A nanobody approaching this site on a Bacteroidales tetratricopeptide (TPR) domain protein faces a chemically mixed surface. Aromatic and aliphatic side chains lie among acids, bases and amides, mostly on helices, so the binder must cover nonpolar patches without stranding the polar groups beside them. None of these binders has been made or assayed, and all structures and binding effects are predictions.

Target sequence: MHSQCRRLRAALVAAVLLLSAAVPARAQTADSEQLGRAIDYFQSGKYHEARLILQRLDGRYRLNPRFRAYLGVCHYYAWAYAEAAACLDSVIPRLSAFAPQERSFYCYAAAESHFQLQQYDRALPLYEQMLTLCQDNEKADAYYREGFIYMYREDWIAALDHFQNALVYYRRYRPEETARVAQIRNMIQGCCEKIKNKHG

Starting nanobody: QVQLVESGGGLVRPGGSLRLSCAASGSSLVFLYMGWYRQAPGKQRELVARINIDGFTKYADSVKGRFTISRDNAKNAVYLQMNSLKPEDTAVYYCNARDIGVRMEDYWGQGTQVTVSS

Predicted structure:
């Protein structure tokens, strides 16, 4: 009974951390407890606290892809966009076995981080990937950001199309976001004026 | 939309056992964690047990060693094995889950009554 419980605990530690032979067993047990604490912080929205622990553990171990994704999300909420983008870009290709909704969340955080760094060529394919994976009530945010990306490229027709899609999804699923809806209507009008001026 | 459906509650003698089940219907959502809260008459709702997608658990001190939480990620289901039940475990037990999506929303079941009495 006791040896079976110890083997099950040891298997759990190995499954959630990539163990290093250079890390003593006592330290691995304490680090497994810290990982559990970081997961609880993350689940409670305490991203600063989770970030501190996960960043330390990432320095000592090769974290499971999900926990590296958690770290990337913690960086994103800490406005550490360069760290978030680097972390999430490295892990997203390794998530093909994950459910679509979970993958889309990480694509969103990565895309937003790249957007904030003004790295629009990197953000755009991540928003497109998010759109293929996410729930309909999450699509508006991606269309909204893509509208701006195409607007910055002066592709007024593509920007108009994406802002119109954003408007449809905000009105359908998030009608209480009245300030955002008003902003999108203004962006649509601006795109229309640019298109008319190019033809006129 | 997403509904959490509990089952397995009932009347049991002190020292007895019950197994609560909860499943998410009509959804392919991935839940960051699933768990159980309980509320006795005149008391505040309290966490009983919680299990995340990777199997990490948290238990209330009052149930450690007696209750075991588990989940089936493929079925989006969570289970609570309650052993050595005491009259103070009498409460309505609520299934709870939080998704891992852009909005990270909480979901609650309607509750199932557990009564421990002789």
């Amino acid at each position: 009974m006791h040896s079976q419980c110890r083997r099950l605990r040891a298997a759990l530690v190995a499954a959630v951390l990539l163990l290093s032979a250079a890390v003593p067993a006592r330290a691995q047990t304490a680090d497994s407890e810290q990982l559990g604490r970081a997961i609880d912080y993350f689940q409670s929205g305490k991203y600063h606290e989770a970030r501190l622990i996960l960043q330390r553990l990432d320095g000592r171990y090769r974290l499971n892809p999900r926990f590296r994704a958690y770290l990337g999300v913690c960086h994103y909420y800490a406005w550490a966009y360069a760290e978030a983008a680097a972390c999430l870009d490295s892990v997203i290709p390794r998530l093909s076995a994950f459910a679509p909704q979970e993958r889309s969340f990480y694509c969103y955080a990565a895309a937003e981080s790249h957007f904030q760094l003004q790295q629009y060529d990197r953000a755009l394919p991540l928003y497109e990937q998010m759109l293929t994976l996410c729930q309909d009530n999450e699509k508006a945010d991606a269309y909204y950001r893509e509208g701006f990306i195409y607007m910055y490229r002066e592709d007024w027709i593509a920007a108009l199309d994406h802002f119109q899609n954003a408007l449809v999804y905000y009105r359908r699923y998030r009608p209480e976001e009245t300030a955002r809806v008003a902003q999108i209507r203004n962006m649509i009008q601006g795109c229309c004026e640019k298109i008319k001026n190019k033809h006129g | 939309q997403v509904q959490l459906v509990e089952s397995g509650g009932g009347l049991v003698r002190p020292g007895g056992s019950l197994r609560l089940s909860c499943a998410a219907s009509g959804s392919s959502l991935v839940f960051l964690y699933m768990g159980w809260y309980r509320q006795a008459p005149g008391k505040q709702r309290e966490l009983v047990a919680r299990i995340n997608i990777d199997g990490f658990t948290k238990y209330a001190d009052s149930v450690k060693g007696r209750f075991t939480i588990s989940r089936d990620n493929a079925k989006n289901a969570v289970y609570l094995q309650m052993n050595s039940l005491k009259p103070e475990d009498t409460a309505v037990y609520y299934c709870n889950a939080r998704d891992i999506g852009v909005r990270m929303e909480d979901y609650w079941g309607q509750g199932t009554q557990v009564t421990v009495s002789s």

Numbering is sequential along each chain and follows no antibody convention. Edits always refer to the binder, and each variant is built on and compared with the incumbent, the best design so far.

## Variant 1: R98Y

R98Y, in CDR3, is predicted to impair binding severely. The starting arginine hydrogen-bonds to the backbone of target Q43, whereas the tyrosine variant cannot be placed reliably on the target. A rigid ring may be a poor substitute for a long, flexible cation here.

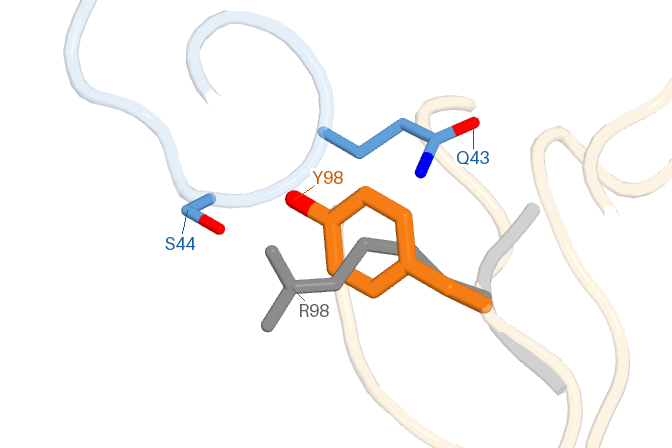
R98Y near target Q43 and S44, laid onto the earlier pose, with the old side chain gray, the new one orange and target residues blue. Dashes in these pictures mark polar contacts in a single prediction; the description keeps to bonds found in a majority of the models.

## Variant 2: I100R

The predicted effect of I100R, also in CDR3, is strongly negative. Isoleucine rests against target E102 and F105, and with arginine no dependable binding mode emerges. The nearby glutamate might seem to invite a cation, but the position probably serves better for compact nonpolar packing.

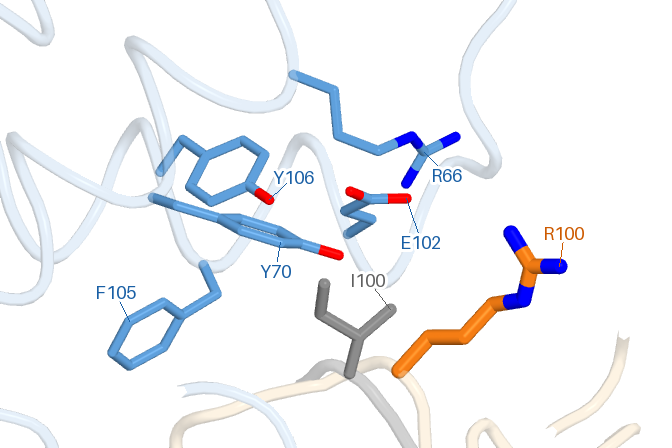
I100R with target R66, Y70, E102, F105 and Y106.

## Variant 3: Y33H

With Y33H in CDR1, predicted affinity decreases sharply. The tyrosine lies against target Q43; the histidine variant's placement is uncertain. A smaller, more polar ring may cover this surface less well.

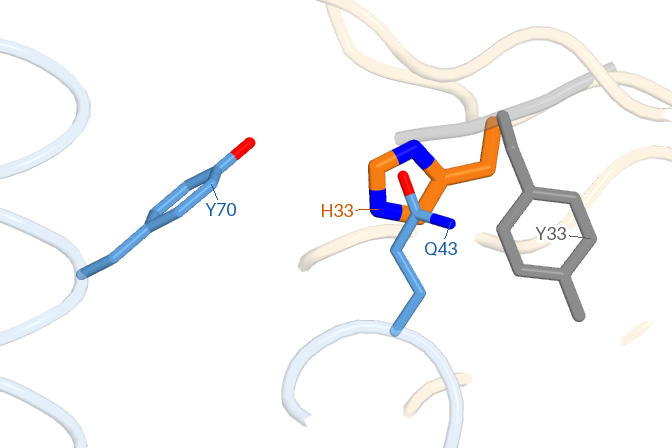
Y33H near target Q43 and Y70, laid onto the earlier pose.

## Variant 4: L32R and R103K

Combining L32R in CDR1 with R103K in CDR3 gives a large predicted loss. Binder L32 contacts target F42 and Q43, while binder R103 sits close to the like-charged target R174. The first edit puts a charge into a packing position, and the second leaves any repulsion unrelieved. Without a credible model of the complex, their shares cannot be separated.

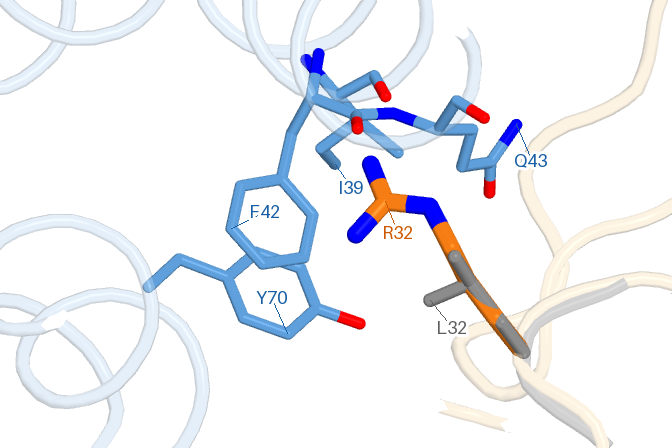
L32R near target I39, F42, Q43 and Y70, laid onto the earlier pose.

## Variant 5: I53S and K58N

The CDR2 pair I53S and K58N is predicted to impair binding greatly. Binder I53 leans on target R66, and binder K58 forms a salt bridge with target D40. The variant has no well-defined placement, and the lost nonpolar bulk, the lost charge or both could be responsible.

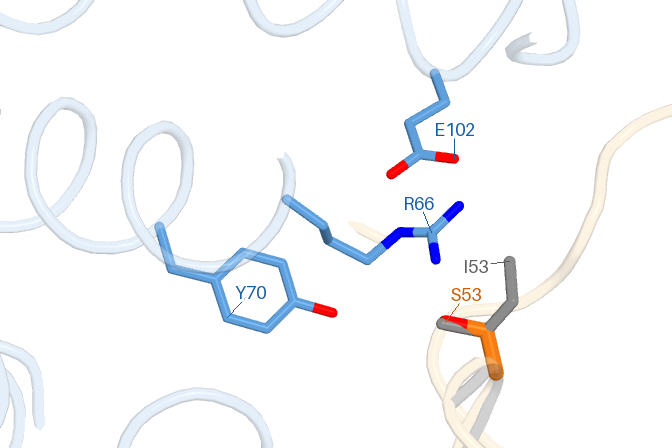
I53S near target R66, Y70 and E102, laid onto the earlier pose.

## Variant 6: R50W and V102I

R50W in CDR2 and V102I in CDR3 together are predicted to improve binding. Tryptophan gives up the arginine's salt bridge to target D40 and instead lies against D40 and Q43. Isoleucine keeps the valine's contacts with target Y108 and E138, including the backbone hydrogen bond to E138, and also reaches M130. Added packing plausibly outweighs the lost ion pair, although neither edit is tested alone. This variant becomes the incumbent.

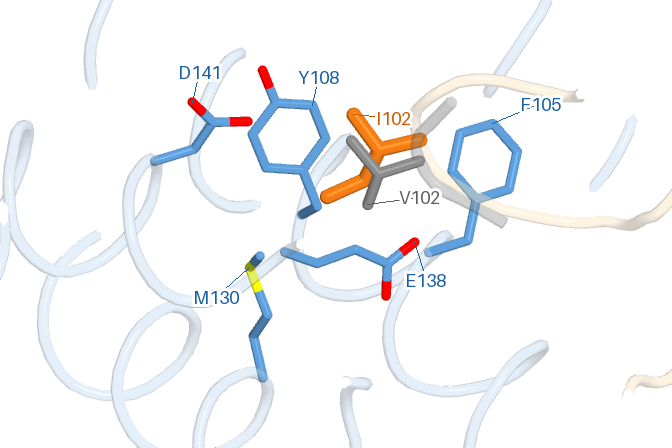
V102I with target F105, Y108, M130, E138 and D141.

## Variant 7: N52T and I102F

Predicted affinity decreases steeply when N52T in CDR2 accompanies I102F in CDR3. In the incumbent, N52 hydrogen-bonds to target Q43, and I102 fits against target Y108, M130 and E138. The variant yields no trustworthy complex. Threonine may be too short to reach a polar partner, or phenylalanine too bulky for its space.

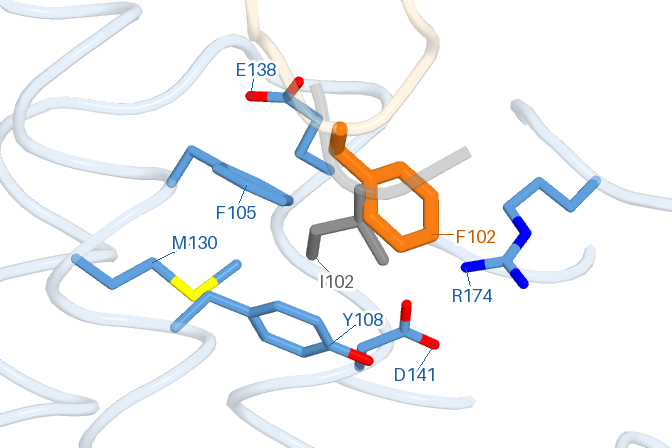
I102F with target F105, Y108, M130, E138, D141 and R174.

## Variant 8: Y33G and F56W

A large predicted loss follows Y33G in CDR1 with F56W in CDR2. Glycine removes the ring that covers target Q43, while tryptophan enlarges one already nestled against target L35, G36, I39 and F67. Either a cavity or crowding could account for the result, but the variant's position is too uncertain to tell.

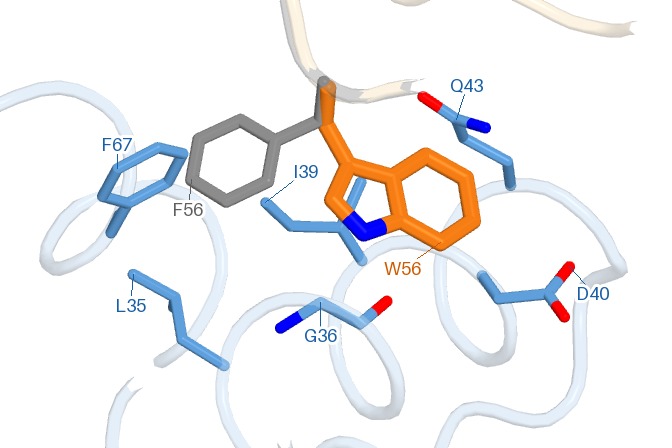
F56W near target L35, G36, I39 and F67, laid onto the earlier pose.

## Variant 9: I53D

For I53D alone, in CDR2, the predicted effect is strongly negative. Isoleucine contacts target R66, and although aspartate could in principle pair with that arginine, no convincing binding mode results. Binder D54 already supplies a counter-charge, so position 53 probably contributes nonpolar surface, a reading consistent with the serine variant.

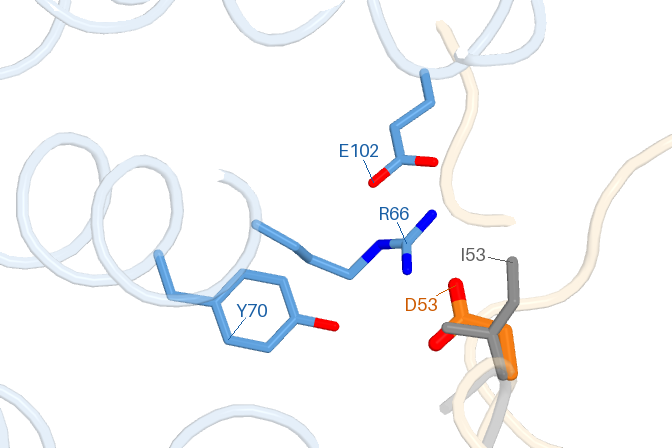
I53D near target R66, Y70 and E102, laid onto the earlier pose.

## Variant 10: L32S

The CDR1 edit L32S is predicted to impair binding severely. The incumbent's leucine touches target F42, Q43 and Y70, while the serine variant lacks a reliable placement. This single edit suggests a need for hydrophobic bulk beside the target's aromatic rings, which also fits the earlier arginine variant.

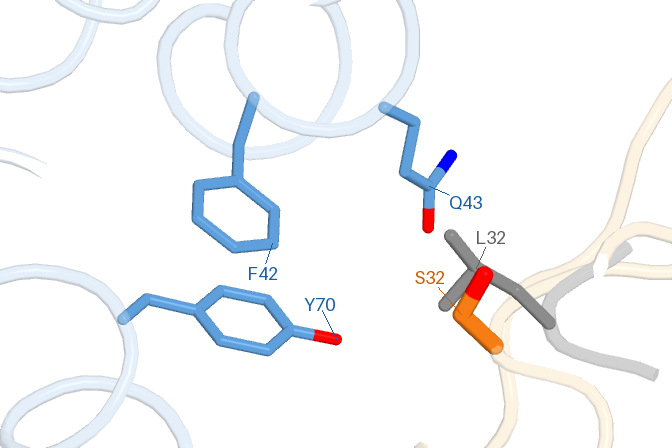
L32S with target F42, Q43 and Y70.

## Variant 11: N52H

N52H, in CDR2, produces a large predicted gain. Asparagine's hydrogen bond to target Q43 gives way to one between histidine and target Y70, and the ring settles against target I39 and F67. Imidazole appears to suit this spot because it offers both a flat packing face and a polar edge.

Other contacts adjust. Binder Y33 gains packing against target I39 and a hydrogen bond to its backbone, and binder L32 trades target Q43 for E102. Binder V30 loses its backbone hydrogen bond to target Q101, and binder M104 leaves target F42. The edit is carried forward.

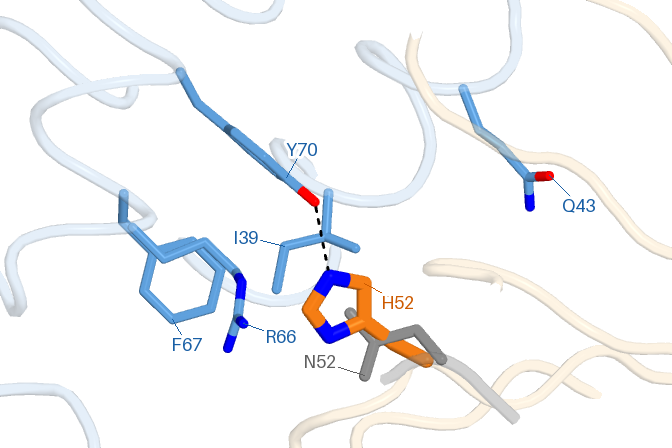
N52H with target I39, Q43, R66, F67 and Y70.

## Variant 12: R98K and D99S

Predicted affinity increases with the adjacent CDR3 edits R98K and D99S. Binder R98 by now only grazes target Q43, whereas lysine packs against it and retains the positive charge. Binder D99 has marginal contact with target Q101, and serine has no persistent partner. These small differences do not fully explain the gain or assign it to either edit. Both enter the incumbent.

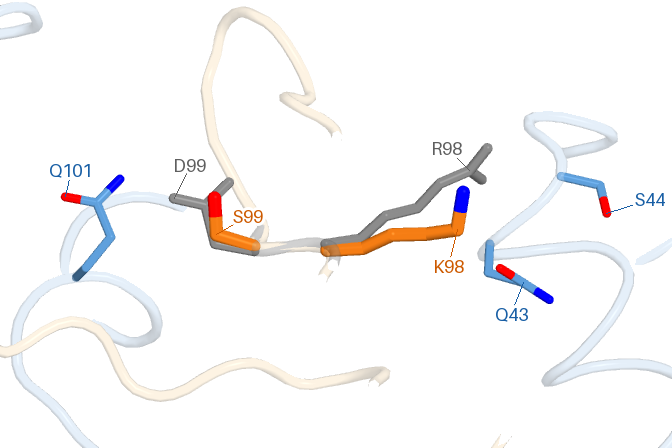
R98K and D99S with target Q43, S44 and Q101.

## Variant 13: H52R and I100V

H52R in CDR2 with I100V in CDR3 has a strongly negative predicted effect. The incumbent's H52 engages target I39, F67 and Y70; its I100 packs against target F42, E102, F105 and Y106 and makes a backbone hydrogen bond to Q101. Neither replacement holds a lasting contact. The nanobody shifts, and its L29 and V30 lose contacts with target A99, Q101 and Q135. Altering two well-fitted side chains at once probably unseats it.

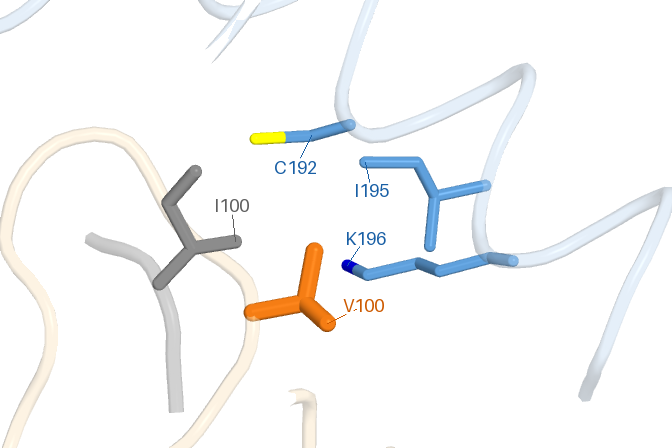
I100V near target C192, I195 and K196, with the old binder laid onto the new pose.

## Variant 14: Y33K and D54S

Together, Y33K in CDR1 and D54S in CDR2 are predicted to impair binding. Lysine still touches target Q43 and gains a salt bridge to D40, but loses the tyrosine's packing and hydrogen bond with target I39. Serine keeps contact with target F67 but forfeits the aspartate's salt bridge to R66. Binder F56 also leaves target F67, and binder K58 no longer packs against target D40. The new ion pair and scattered gains, including a restored hydrogen bond from the binder's V30 backbone to target Q101, apparently fail to compensate.

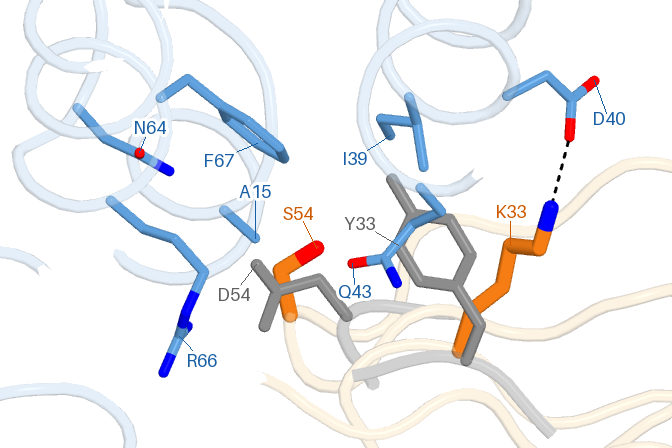
Y33K and D54S with target I39, D40, Q43, R66 and F67.

## Variant 15: W50R and H52N

Restoring the starting CDR2 residues through W50R and H52N gives a large predicted loss. The salt bridge from position 50 to target D40 returns, as does the hydrogen bond from position 52 to target Q43. They replace the tryptophan's packing on target I39 and D40 and its hydrogen bond to D40, along with the histidine's contacts with target I39, F67 and Y70. Binder Y33 also loses its hydrogen bond to the target I39 backbone. The rings seem to offer more than the original polar pairings, in agreement with variant 11 for position 52.

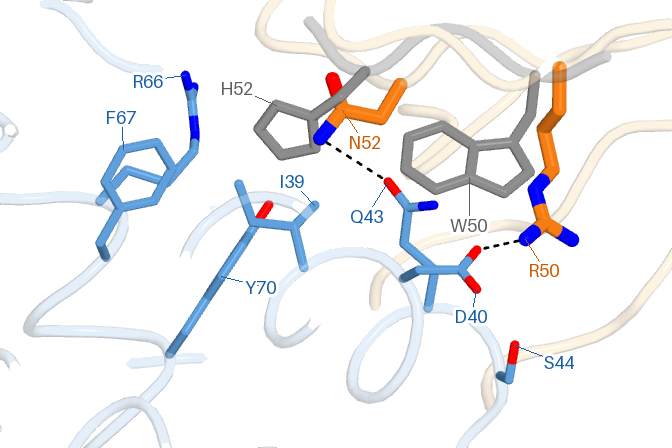
H52N and W50R with target I39, D40, Q43, F67 and Y70.

## Variant 16: V30W and G101P

With V30W in CDR1 and G101P in CDR3, predicted affinity decreases markedly. Tryptophan extends the valine's contact with target A99 to Q101 and E102. Glycine only brushes target Y77, Q101, F105 and E138, whereas proline meets target F42. Meanwhile, binder L29 loses target Q101 and Q135, and binder L32 loses target E102. The larger ring or the stiffened backbone may displace neighbors that already fit.

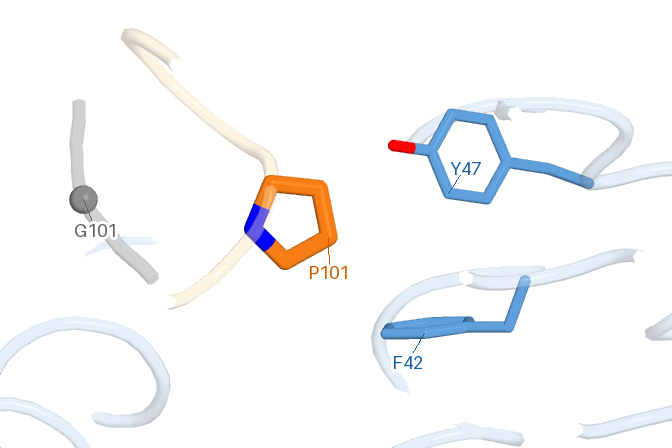
G101P near target F42 and Y47, with the old binder laid onto the new pose.

## What this target wants from a binder

The best design overall is variant 12, carrying R50W, N52H, R98K, D99S and V102I. Its interface is modelled with confidence, and its predicted binding is far better than that of the starting nanobody.

Final sequence: QVQLVESGGGLVRPGGSLRLSCAASGSSLVFLYMGWYRQAPGKQRELVAWIHIDGFTKYADSVKGRFTISRDNAKNAVYLQMNSLKPEDTAVYYCNAKSIGIRMEDYWGQGTQVTVSS

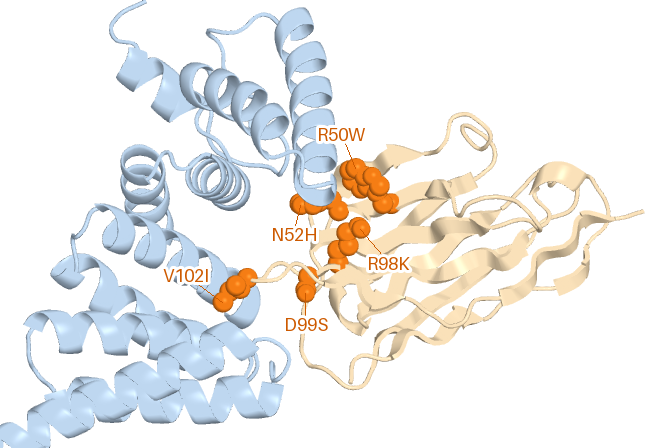
The whole final complex, with the target pale blue, the binder pale orange and side chains that differ from the start as orange spheres.

The predictions favor aromatic binder side chains around target I39: Y33, W50 and H52, which combine packing with hydrogen bonds, and F56 on the adjoining nonpolar patch. H52 has the clearest individual support. They also favor medium-sized aliphatic residues, with binder L32 against target Y70, I53 against target R66, I100 against target F42, F105 and Y106, and I102 against target F105 and Y108. Binder L29 and V30 cover the target loops at A99 and Q135.

The favored design pairs binder D54 with target R66, K58 with target D40 and R103 with target D141, although R103 remains near target R174. Binder K98 lies against target Q43, where tyrosine fares poorly.

The predictions argue against charged or small polar residues at binder positions 32 and 53, arginine at 100, and replacing the tyrosine at 33. Larger rings at 30, 56 and 102 and proline at 101 also look unfavorable, though each appears only alongside another edit. Overall, the models favor preserving close packing over exchanging it for a possible salt bridge.